The starting design was an antibody Fv directed at a putative pterin-4-alpha-carbinolamine dehydratase from Alphaproteobacteria. It sat across two helices of the target and the loop leading into the first. All structures and outcomes described here were computed rather than measured.

Target sequence: MVEKIPADAWALMSSGLPAWKKLEGSDAIKRVIKFDNFNQAWGFMTRIALEAERINHHPEWLNIYGKVEVTLTTHECDGLSERDIILARFIDATVHEMTTNQEKEHA

Starting design: VH: QVQLVQSGAEVKKPGSSVKVSCKASGYTSIVNITSWVRQAPGQGLEWIGGIDEDDDETNYNAKFQGRVTITVDKSTTTAYMELSSLRSEDTAVYFCARLVIDEDGSADWVWGQGTTVTVSS VL: DIQMTQSPSSLSASVGDRVTITCKASQSISILLAWYQQKPGKAPKFLIYAADSLASGVPDRFSGSGSGTDFTLTISSLQPEDFATYFCQQLKTNQTTFGQGTKLEIK

The two are predicted to dock like this:
């Protein structure tokens, strides 16, 4: 059921995901996000975990204090699928929301 | 700016072949994919196929499988689409589109001007 | 193959009107849909990717919505340069397909 995105569709979608880097030697994308503290990193991860479970698609990720490294791939198709795009877009929106709220609180 | 210039209009007889060229000029350091689309008079767009220049992998519309060959000459930055066993219903304007990724990572599809191919007796 | 059906096939409208064009996929394509504008004698112009995201340089009077099988392109306040034919394209499969087009004419 889950299929790898055709190369030209991926090229279009990657222009909308500038914060994500395609990993060399594997069919996956990665973003590194740095928060001021662990509470923010954990809050971010919690929001992403809930959405990941809702769409039945989960990231590979690493957290060290305020840093979260997120890698997206779809093991079912051995590459990138639309599920990776959808989750990446949600992650980007969540980062934007959390960054914008922090700016308002400190202003 | 990348520009795509296609070969000129062609008039062909049924049963023959046509080879359309699509030459890129300008900024060409990152050109990964070429796609070919046609449009019959008064009709919509129909995808023919494409080629990924990184691995020379082609992908064709099943409707054209066996009749179409898409190639790229990287030394001249020119893509080619050859359609054989032409029929009157192959009369159309043929477009190339090439994906260009700028130095800052922005991607854009650049389109050729179109090549009119007329198939008639 | 996935067939894309647009409606209406043509419509007449005046400058300033709100225009809605629909595109229906024969099976789910998630958000993997693009919209194009084409004027007579010209190559198509890329408008929208991922069903709802504007391509670079596209005016914000254009918007897209939908996922799954039902998609909509909306022009909020029609301008003279918007009279054209509009096409949707599914990007879910290697056998990408276009809708038949919707011709938007001046009233």
């Amino acid at each position: 059921m889950v299929e790898k995105i055709p190369a030209d569709a991926w090229a279009l979608m990657s222009s909308g995901l500038p914060a994500w880097k395609k990993l060399e030697g594997s069919d996956a994308i990665k973003r590194v996000i740095k928060f001021d503290n662990f509470n923010q990193a954990w809050g971010f991860m919690t929001r992403i975990a809930l959405e990941a479970e809702r769409i039945n698609h989960h990231p590979e990720w690493l957290n060290i204090y305020g840093k979260v490294e997120v890698t997206l791939t779809t093991h079912e198709c051995d590459g990138l699928s639309e599920r990776d795009i959808i989750l990446a877009r949600f992650i980007d929106a969540t980062v934007h929301e959390m960054t914008t709220n922090q700016e308002k609180e400190h202003a | 700016q990348v520009q795509l210039v296609q070969s000129g209009a062609e008039v062909k007889k049924p049963g023959s072949s046509v080879k359309v060229s699509c030459k890129a000029s300008g900024y060409t350091s990152i050109v990964n994919i070429t796609s070919w689309v046609r449009q019959a008079p008064g009709q919509g767009l129909e995808w023919i196929g494409g080629i990924d220049e990184d691995d020379d992998e082609t992908n064709y519309n099943a409707k054209f499988q066996g009749r179409v060959t898409i190639t790229v000459d990287k030394s001249t930055t020119t893509a080619y689409m050859e359609l054989s066993s032409l029929r009157s219903e192959d009369t159309a304007v043929y477009f190339c589109a090439r994906l260009v990724i700028d130095e800052d990572g922005s991607a854009d599809w650049v389109w050729g001007q179109g090549t009119t191919v007329t198939v008639s007796s | 193959d996935i067939q894309m059906t647009q409606s209406p096939s043509s419509l007449s409208a005046s400058v300033g009107d709100r225009v809605t064009i629909t595109c229906k996929a024969s099976q789910s394509i998630s958000i993997l849909l693009a919209w194009y504008q084409q004027k007579p004698g010209k190559a198509p112009k890329f408008l929208i990717y991922a069903a709802d995201s504007l391509a670079s340089g596209v005016p914000d009077r254009f918007s897209g919505s939908g996922s799954g099988t039902d998609f909509t392109l909306t022009i909020s306040s029609l301008q003279p340069e918007d009279f054209a034919t509009y096409f949707c394209q599914q990007l879910k499969t290697n056998q990408t397909t276009f809708g038949q087009g919707t011709k938007l004419e001046i009233k």

Numbering runs sequentially along each chain, and every binder residue is marked heavy or light. Heavy Ile33, Leu99 and Trp109 and light Leu91 lay along the target's first helix, from Ala7 to Leu12. Light Ser30, Ile31 and Leu32 met the second around target Glu82 and Ile86, while light Lys92 formed a salt bridge with that glutamate.

## Round 1: light 32

Grafting light Leu32 to Phe onto the starting design loosened its predicted grip. The ring kept target Glu82 and added Ala9 and Met13, but contacts elsewhere with target Ala7, Asp8 and Ile86 were lost. The extra bulk may have shifted how the Fv sat.

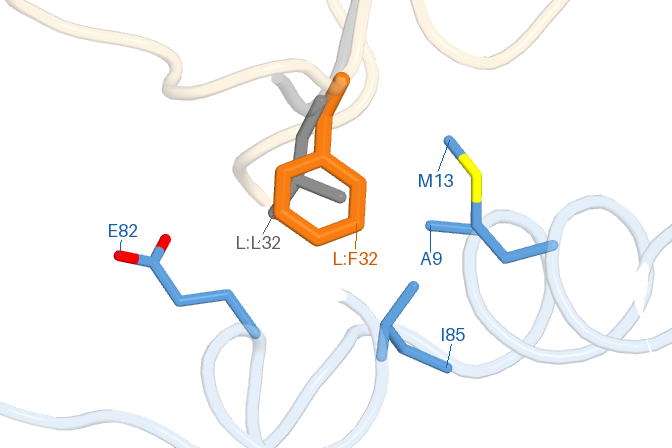
Light Leu32 to Phe, with the old side chain gray, the new one orange and target Ala9, Met13, Glu82 and Ile85 blue. In every panel, a dashed line is a polar contact in that particular model; the text counts only contacts that most of the models share.

## Round 2: light 32, 91 and 94

With light Leu32 to Phe, Leu91 to Phe and Asn94 to Ser, the binder was predicted to hold more firmly, and this became the current lead. Light Phe32 reached beyond target Glu82 to Ile5, Met13 and Ile85, and light Phe91 beyond target Ala9 to Leu12 and Met13. Light Ser94 largely let go of target Pro6. Since light Phe32 alone had hurt, the two rings may fit best as a pair, though the serine could also have contributed.

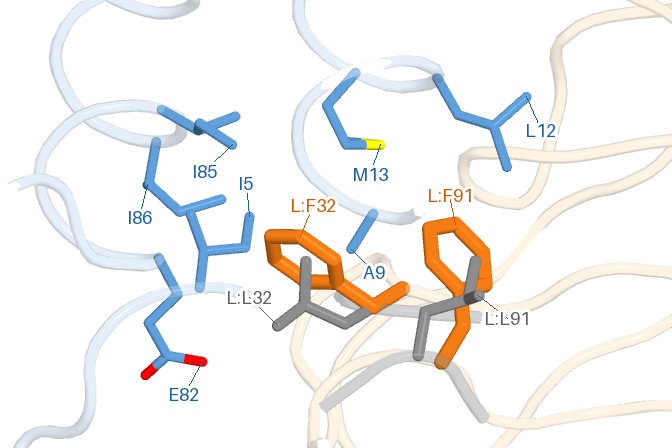
Light Leu32 to Phe and Leu91 to Phe beside target Ile5, Ala9, Leu12, Met13, Glu82 and Ile85.

## Round 3: heavy 33 and 105, light 93

For heavy Ile33 to Thr, heavy Gly105 to Asn and light Thr93 to Pro, the predicted effect was a large decrease in binding. The isoleucine had rested against target Ala7 and Asp8, while the other two grazed target Ser15 and Pro6. No reliable pose emerged, leaving the cause unresolved.

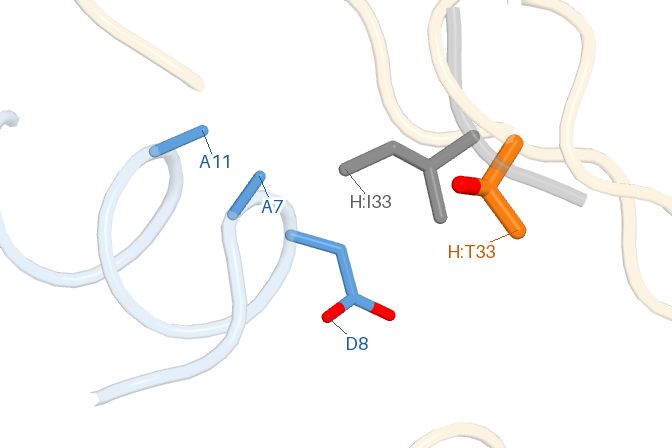
Heavy Ile33 to Thr near target Ala7, Asp8 and Ala11.

## Round 4: heavy 107

When heavy Ala107 to Tyr was introduced, computed binding weakened greatly. The alanine had just brushed target Leu12 and Ser15. The variant could not be placed with confidence, perhaps because a ring had no room there.

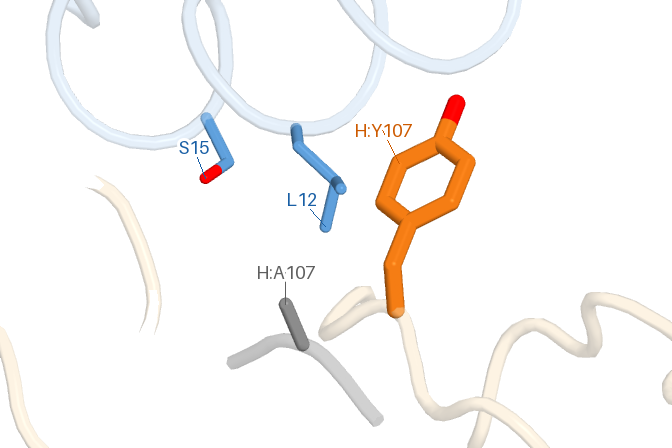
Heavy Ala107 to Tyr, laid onto the earlier pose, near target Leu12 and Ser15.

## Round 5: light 30

Light Ser30 to Arg was predicted to be strongly detrimental. The serine had made only glancing contact with target Ile86, and arginine gave no dependable pose. A long, charged side chain may suit that nonpolar spot poorly, despite target Glu82 nearby.

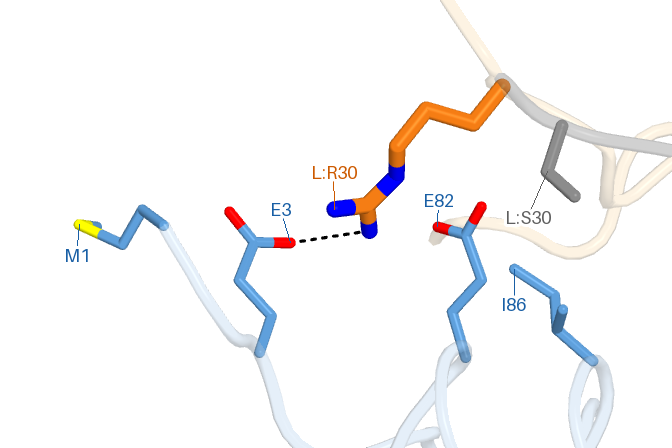
Light Ser30 to Arg with target Met1, Glu3, Glu82 and Ile86.

## Round 6: heavy 99

Grafting heavy Leu99 to Arg onto the current lead greatly loosened its modelled grip. The leucine had lain against target Asp8 and Leu12, and the variant's placement was uncertain. Burying a charge probably cost more than pairing with the aspartate could repay.

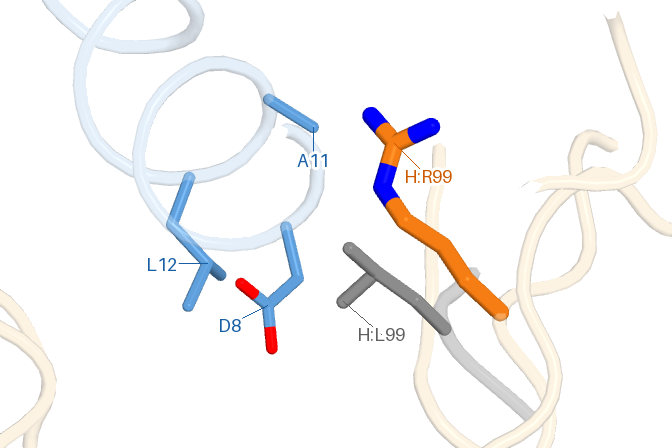
Heavy Leu99 to Arg, laid onto the earlier pose, near target Asp8, Ala11 and Leu12.

## Round 7: heavy 33 and 55, light 30

With heavy Ile33 to Phe, heavy Asp55 to Glu and light Ser30 to Tyr, the binder was predicted to hold far more firmly, and all three were carried forward. Light Tyr30 covered target Glu82, Ile85 and Ile86, a surface the serine had hardly reached. Heavy Phe33 kept target Ala7 and Asp8, and heavy 55 made no lasting contact either way. The broad aromatic faces plausibly outweighed contacts lost elsewhere with target Ala11 and Ile86, but neither ring was tested alone.

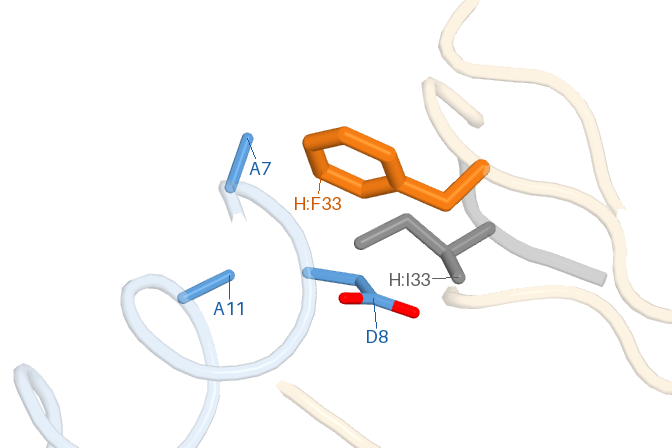
Heavy Ile33 to Phe beside target Ala7, Asp8 and Ala11.

## Round 8: light 30, 32 and 93

Light Tyr30 to Ala, Phe32 to Tyr and Thr93 to Ser brought a large decrease in computed binding, with no trustworthy pose. Alanine removed the ring covering target Ile85 and Ile86, and tyrosine added a hydroxyl to the ring that had met target Ile5 and Met13. Either seems a likelier cause than losing the threonine, which had only skimmed the target.

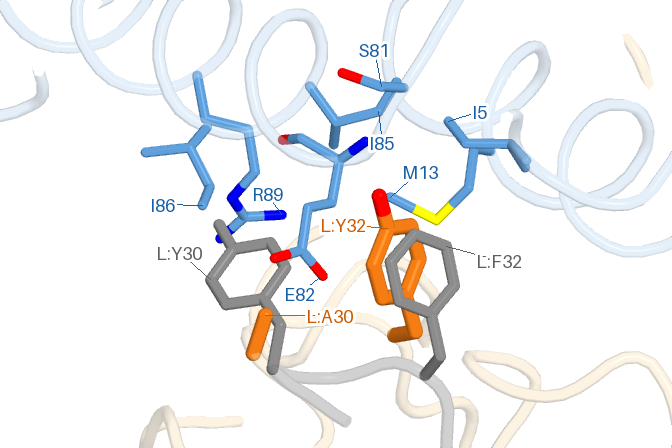
Light Phe32 to Tyr and Tyr30 to Ala with target Ile5, Met13, Glu82, Ile85 and Ile86.

## Round 9: light 92

When light Lys92 to Arg was introduced, predicted binding improved, and the change joined the current lead. Arginine kept the salt bridge to target Glu82, lay against target Glu3 and hydrogen-bonded to the backbone of target Glu3 and Lys4. Its broad guanidinium group apparently let one residue engage both helix and loop.

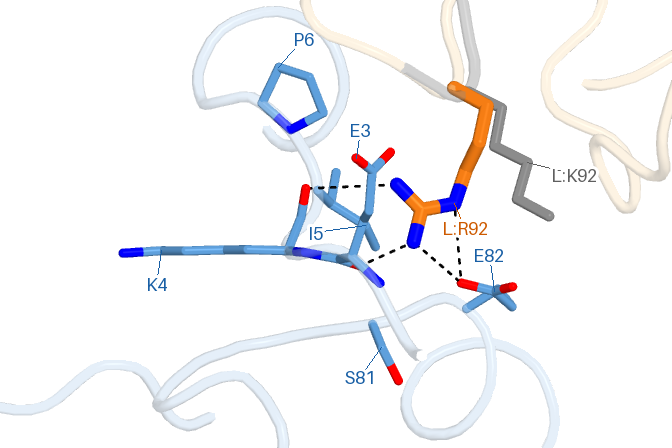
Light Lys92 to Arg beside target Glu3, Lys4 and Glu82.

## Round 10: heavy 31

Heavy Val31 to Glu was predicted to be neutral and was not kept. Glutamate made fuller contact with target Ala11 than valine had. Elsewhere, light Ser94 gained a backbone hydrogen bond to target Glu3 while light Arg92 lost its packing there, seemingly an even trade.

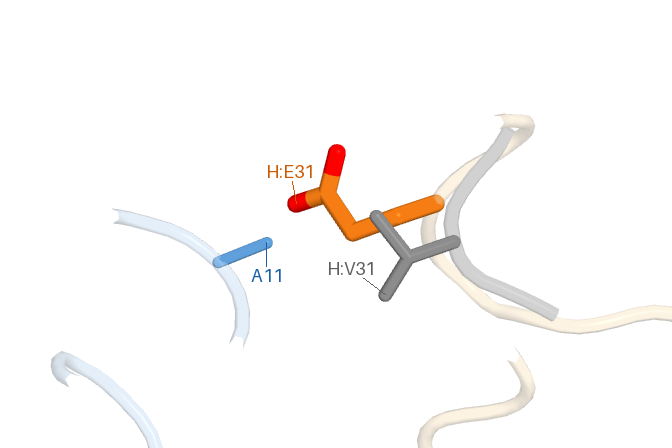
Heavy Val31 to Glu beside target Ala11.

## Round 11: light 94

Grafting light Ser94 to Arg onto the current lead left its modelled grip about the same, so serine stayed. A faint touch on target Pro6 gave way to a backbone hydrogen bond with target Glu3, while heavy Ile101 came off target Ser15. The added charge appeared to buy little.

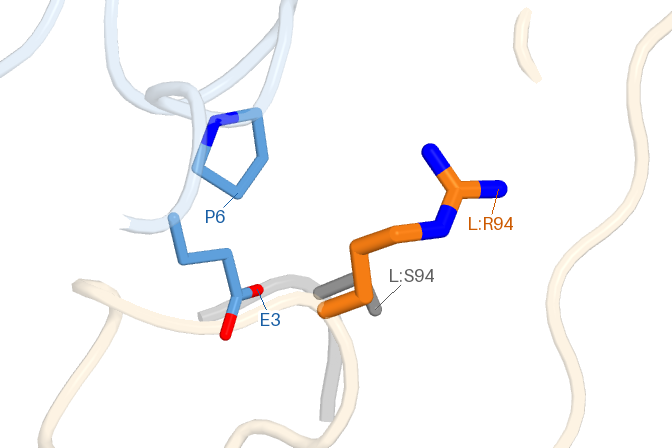
Light Ser94 to Arg near target Glu3 and Pro6.

## Round 12: heavy 52, light 32 and 92

With heavy Asp52 to Ile, light Phe32 to Ser and light Arg92 to Met, the binder was expected to hold far less firmly. Its pose was unresolved, but it lacked both the ring spanning the helices and the charge paired with target Glu82. Those losses probably mattered more than the aspartate, which had scarcely met target Ala7.

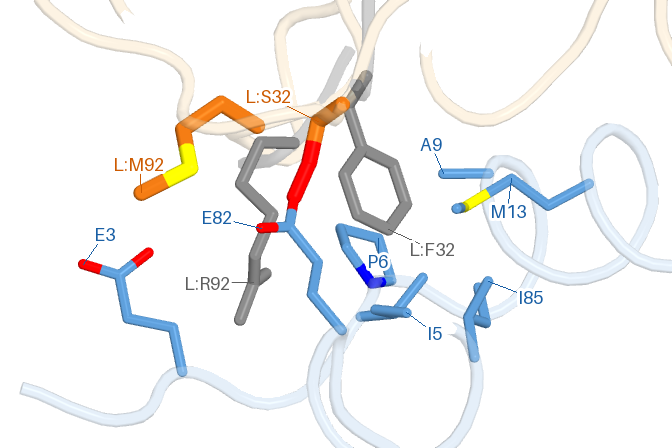
Light Arg92 to Met and Phe32 to Ser with target Glu3, Ile5, Met13, Glu82 and Ile85.

## Round 13: heavy 33, 52 and 101

For heavy Phe33 to Asn, Asp52 to Trp and Ile101 to Ser, predicted binding fell steeply, and no convincing pose was found. Heavy Phe33 had covered target Ala7, Asp8 and Ala11, and heavy Ile101 target Ser15. Smaller polar replacements may have given up that packing, or the tryptophan may have crowded the interface.

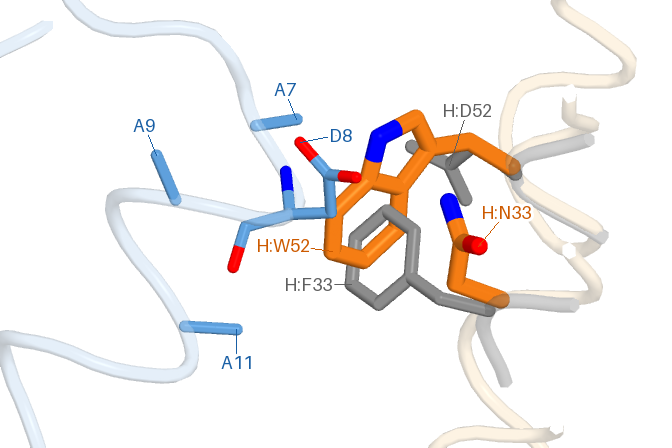
Heavy Phe33 to Asn and Asp52 to Trp, laid onto the earlier pose, near target Ala7, Asp8, Ala9 and Ala11.

## Round 14: light 91

When light Phe91 to Leu was introduced, computed binding weakened. The ring had pressed against target Ala9, Leu12 and Met13, whereas leucine only grazed target Pro6, Ala9 and Leu12. This single reversion isolated the phenylalanine's contribution and suggested that leucine was too small for the space.

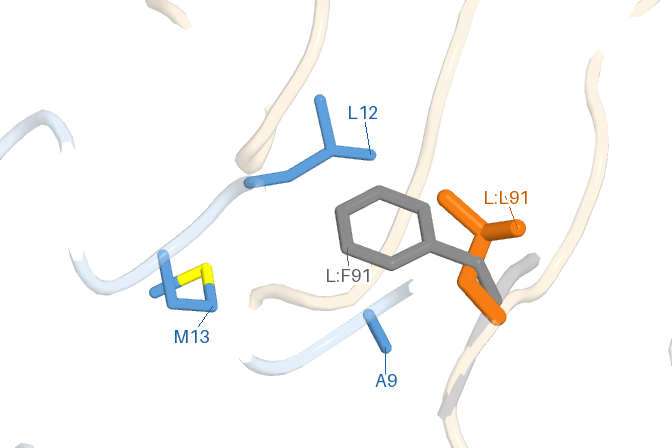
Light Phe91 to Leu beside target Ala9, Leu12 and Met13.

## Round 15: heavy 33, light 30 and 92

Heavy Phe33 to Ile, light Tyr30 to Ser and light Arg92 to Lys were together predicted to be strongly detrimental. The isoleucine held only target Asp8, the serine hardly reached target Ile86, and the lysine kept its salt bridge without the hydrogen bonds to the loop. Heavy Glu55 remained but did not make up the difference.

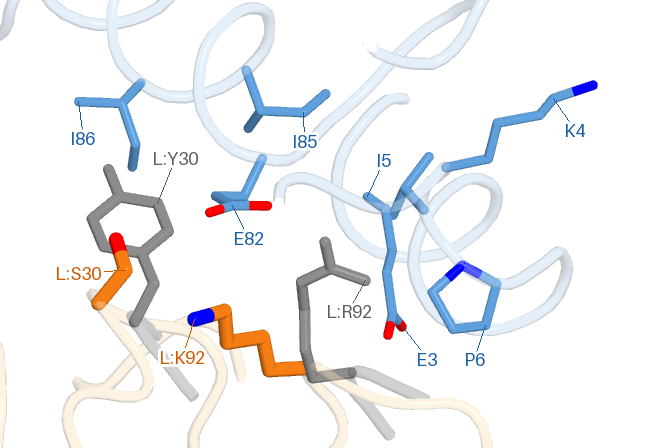
Light Arg92 to Lys and Tyr30 to Ser with target Glu3, Lys4, Glu82, Ile85 and Ile86.

## Round 16: heavy 33, light 30 and 91

Grafting heavy Phe33 to Ile, light Tyr30 to Ser and light Phe91 to Leu onto the current lead greatly loosened its predicted grip. Removing these rings thinned the packing on both helices, and light Phe32 also lost target Ile85. Gains elsewhere, including a salt bridge from light Asp52 to target Arg89, did not compensate.

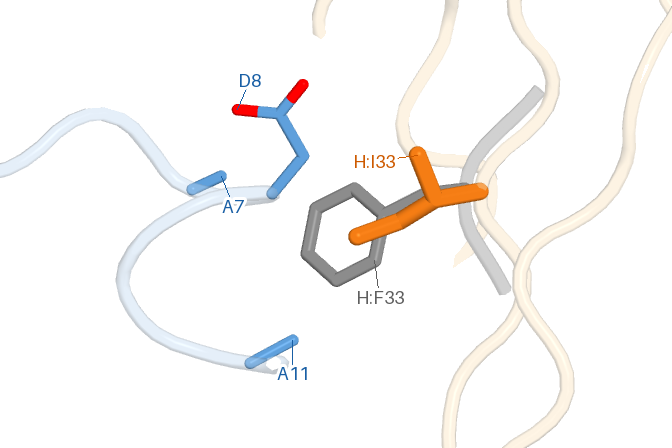
Heavy Phe33 to Ile beside target Ala7, Asp8 and Ala11.

## Round 17: light 32

With light Phe32 to Glu, the modelled binder held far less firmly and had no well-defined pose. The ring had sat among target Ile5, Ala9, Met13, Glu82 and Ile85. A carboxylate there would presumably suffer both burial and repulsion from the target's glutamate.

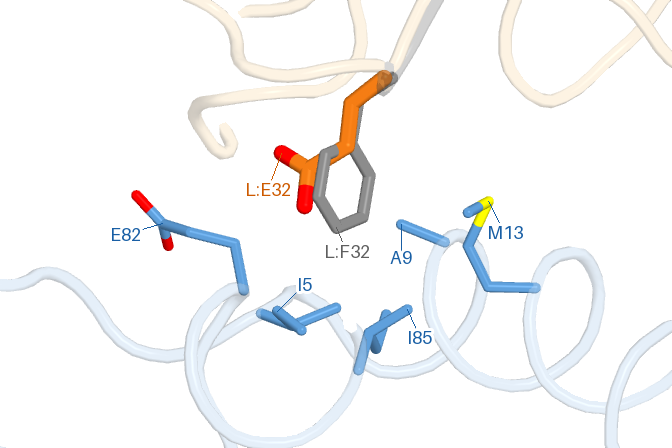
Light Phe32 to Glu, laid onto the earlier pose, among target Ile5, Ala9, Met13, Glu82 and Ile85.

## Round 18: light 49, 91 and 94

Light Tyr49 to Lys, Phe91 to Leu and Ser94 to Gly decreased predicted binding. The lysine gave up the tyrosine's packing against target Leu12 and its hydrogen bond to target Ser15, the leucine again lost target Met13, and light 94 stayed marginal. Heavy Ala107 and Trp109 gained contact with target Leu12. Because light Leu91 had hurt on its own, the cost of the other changes was unclear.

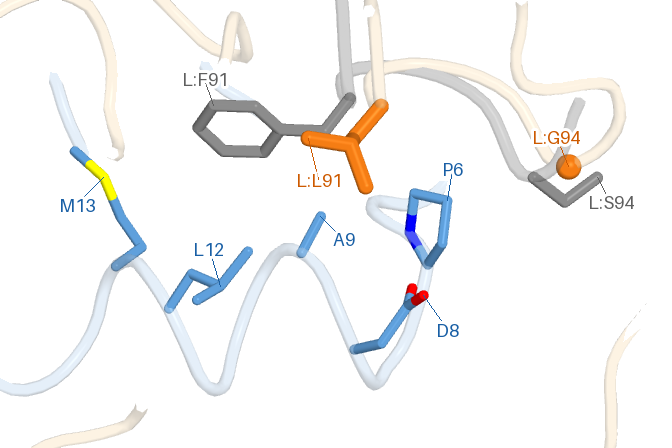
Light Phe91 to Leu and Ser94 to Gly with target Pro6, Asp8, Ala9, Leu12 and Met13.

## The resulting design

The best design was the lead from round 9, predicted to bind far better than the start and modelled with a confident interface. It carried heavy Phe33 and Glu55 and light Tyr30, Phe32, Phe91, Arg92 and Ser94.

Final design: VH: QVQLVQSGAEVKKPGSSVKVSCKASGYTSIVNFTSWVRQAPGQGLEWIGGIDEDEDETNYNAKFQGRVTITVDKSTTTAYMELSSLRSEDTAVYFCARLVIDEDGSADWVWGQGTTVTVSS VL: DIQMTQSPSSLSASVGDRVTITCKASQSIYIFLAWYQQKPGKAPKFLIYAADSLASGVPDRFSGSGSGTDFTLTISSLQPEDFATYFCQQFRTSQTTFGQGTKLEIK

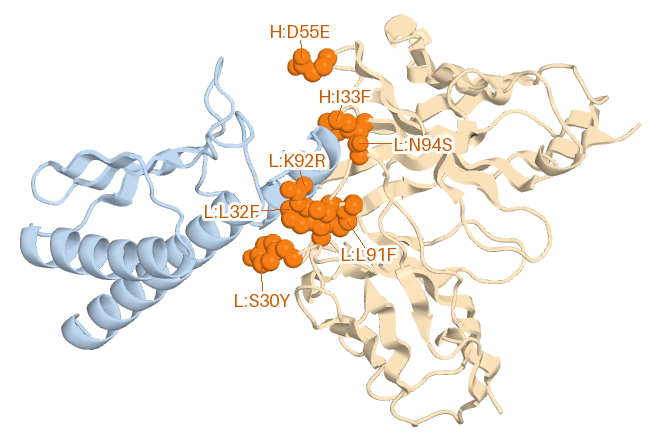
The final complex, with the target pale blue, the binder pale orange and side chains that differ from the start as orange spheres.

## What this target wants

The predictions favored aromatic cover over the largely nonpolar faces of both helices. That meant light Phe91 on target Ala9, Leu12 and Met13, light Tyr30 on target Ile85 and Ile86, and heavy Phe33 on target Ala7, Asp8 and Ala11. Light Phe32 bridged the helices, but was favored only alongside other changes. At light 92, arginine was preferred to lysine, reaching the target's loop backbone as well as its Glu82.

Changes at heavy 31 and light 94 made little difference when tried alone. The predictions argued against shrinking the interface rings, placing tyrosine at heavy 107, or putting glutamate at light 32 or arginine at light 30 or heavy 99. A nearby acidic residue on the target was not sufficient reason to add a positive charge.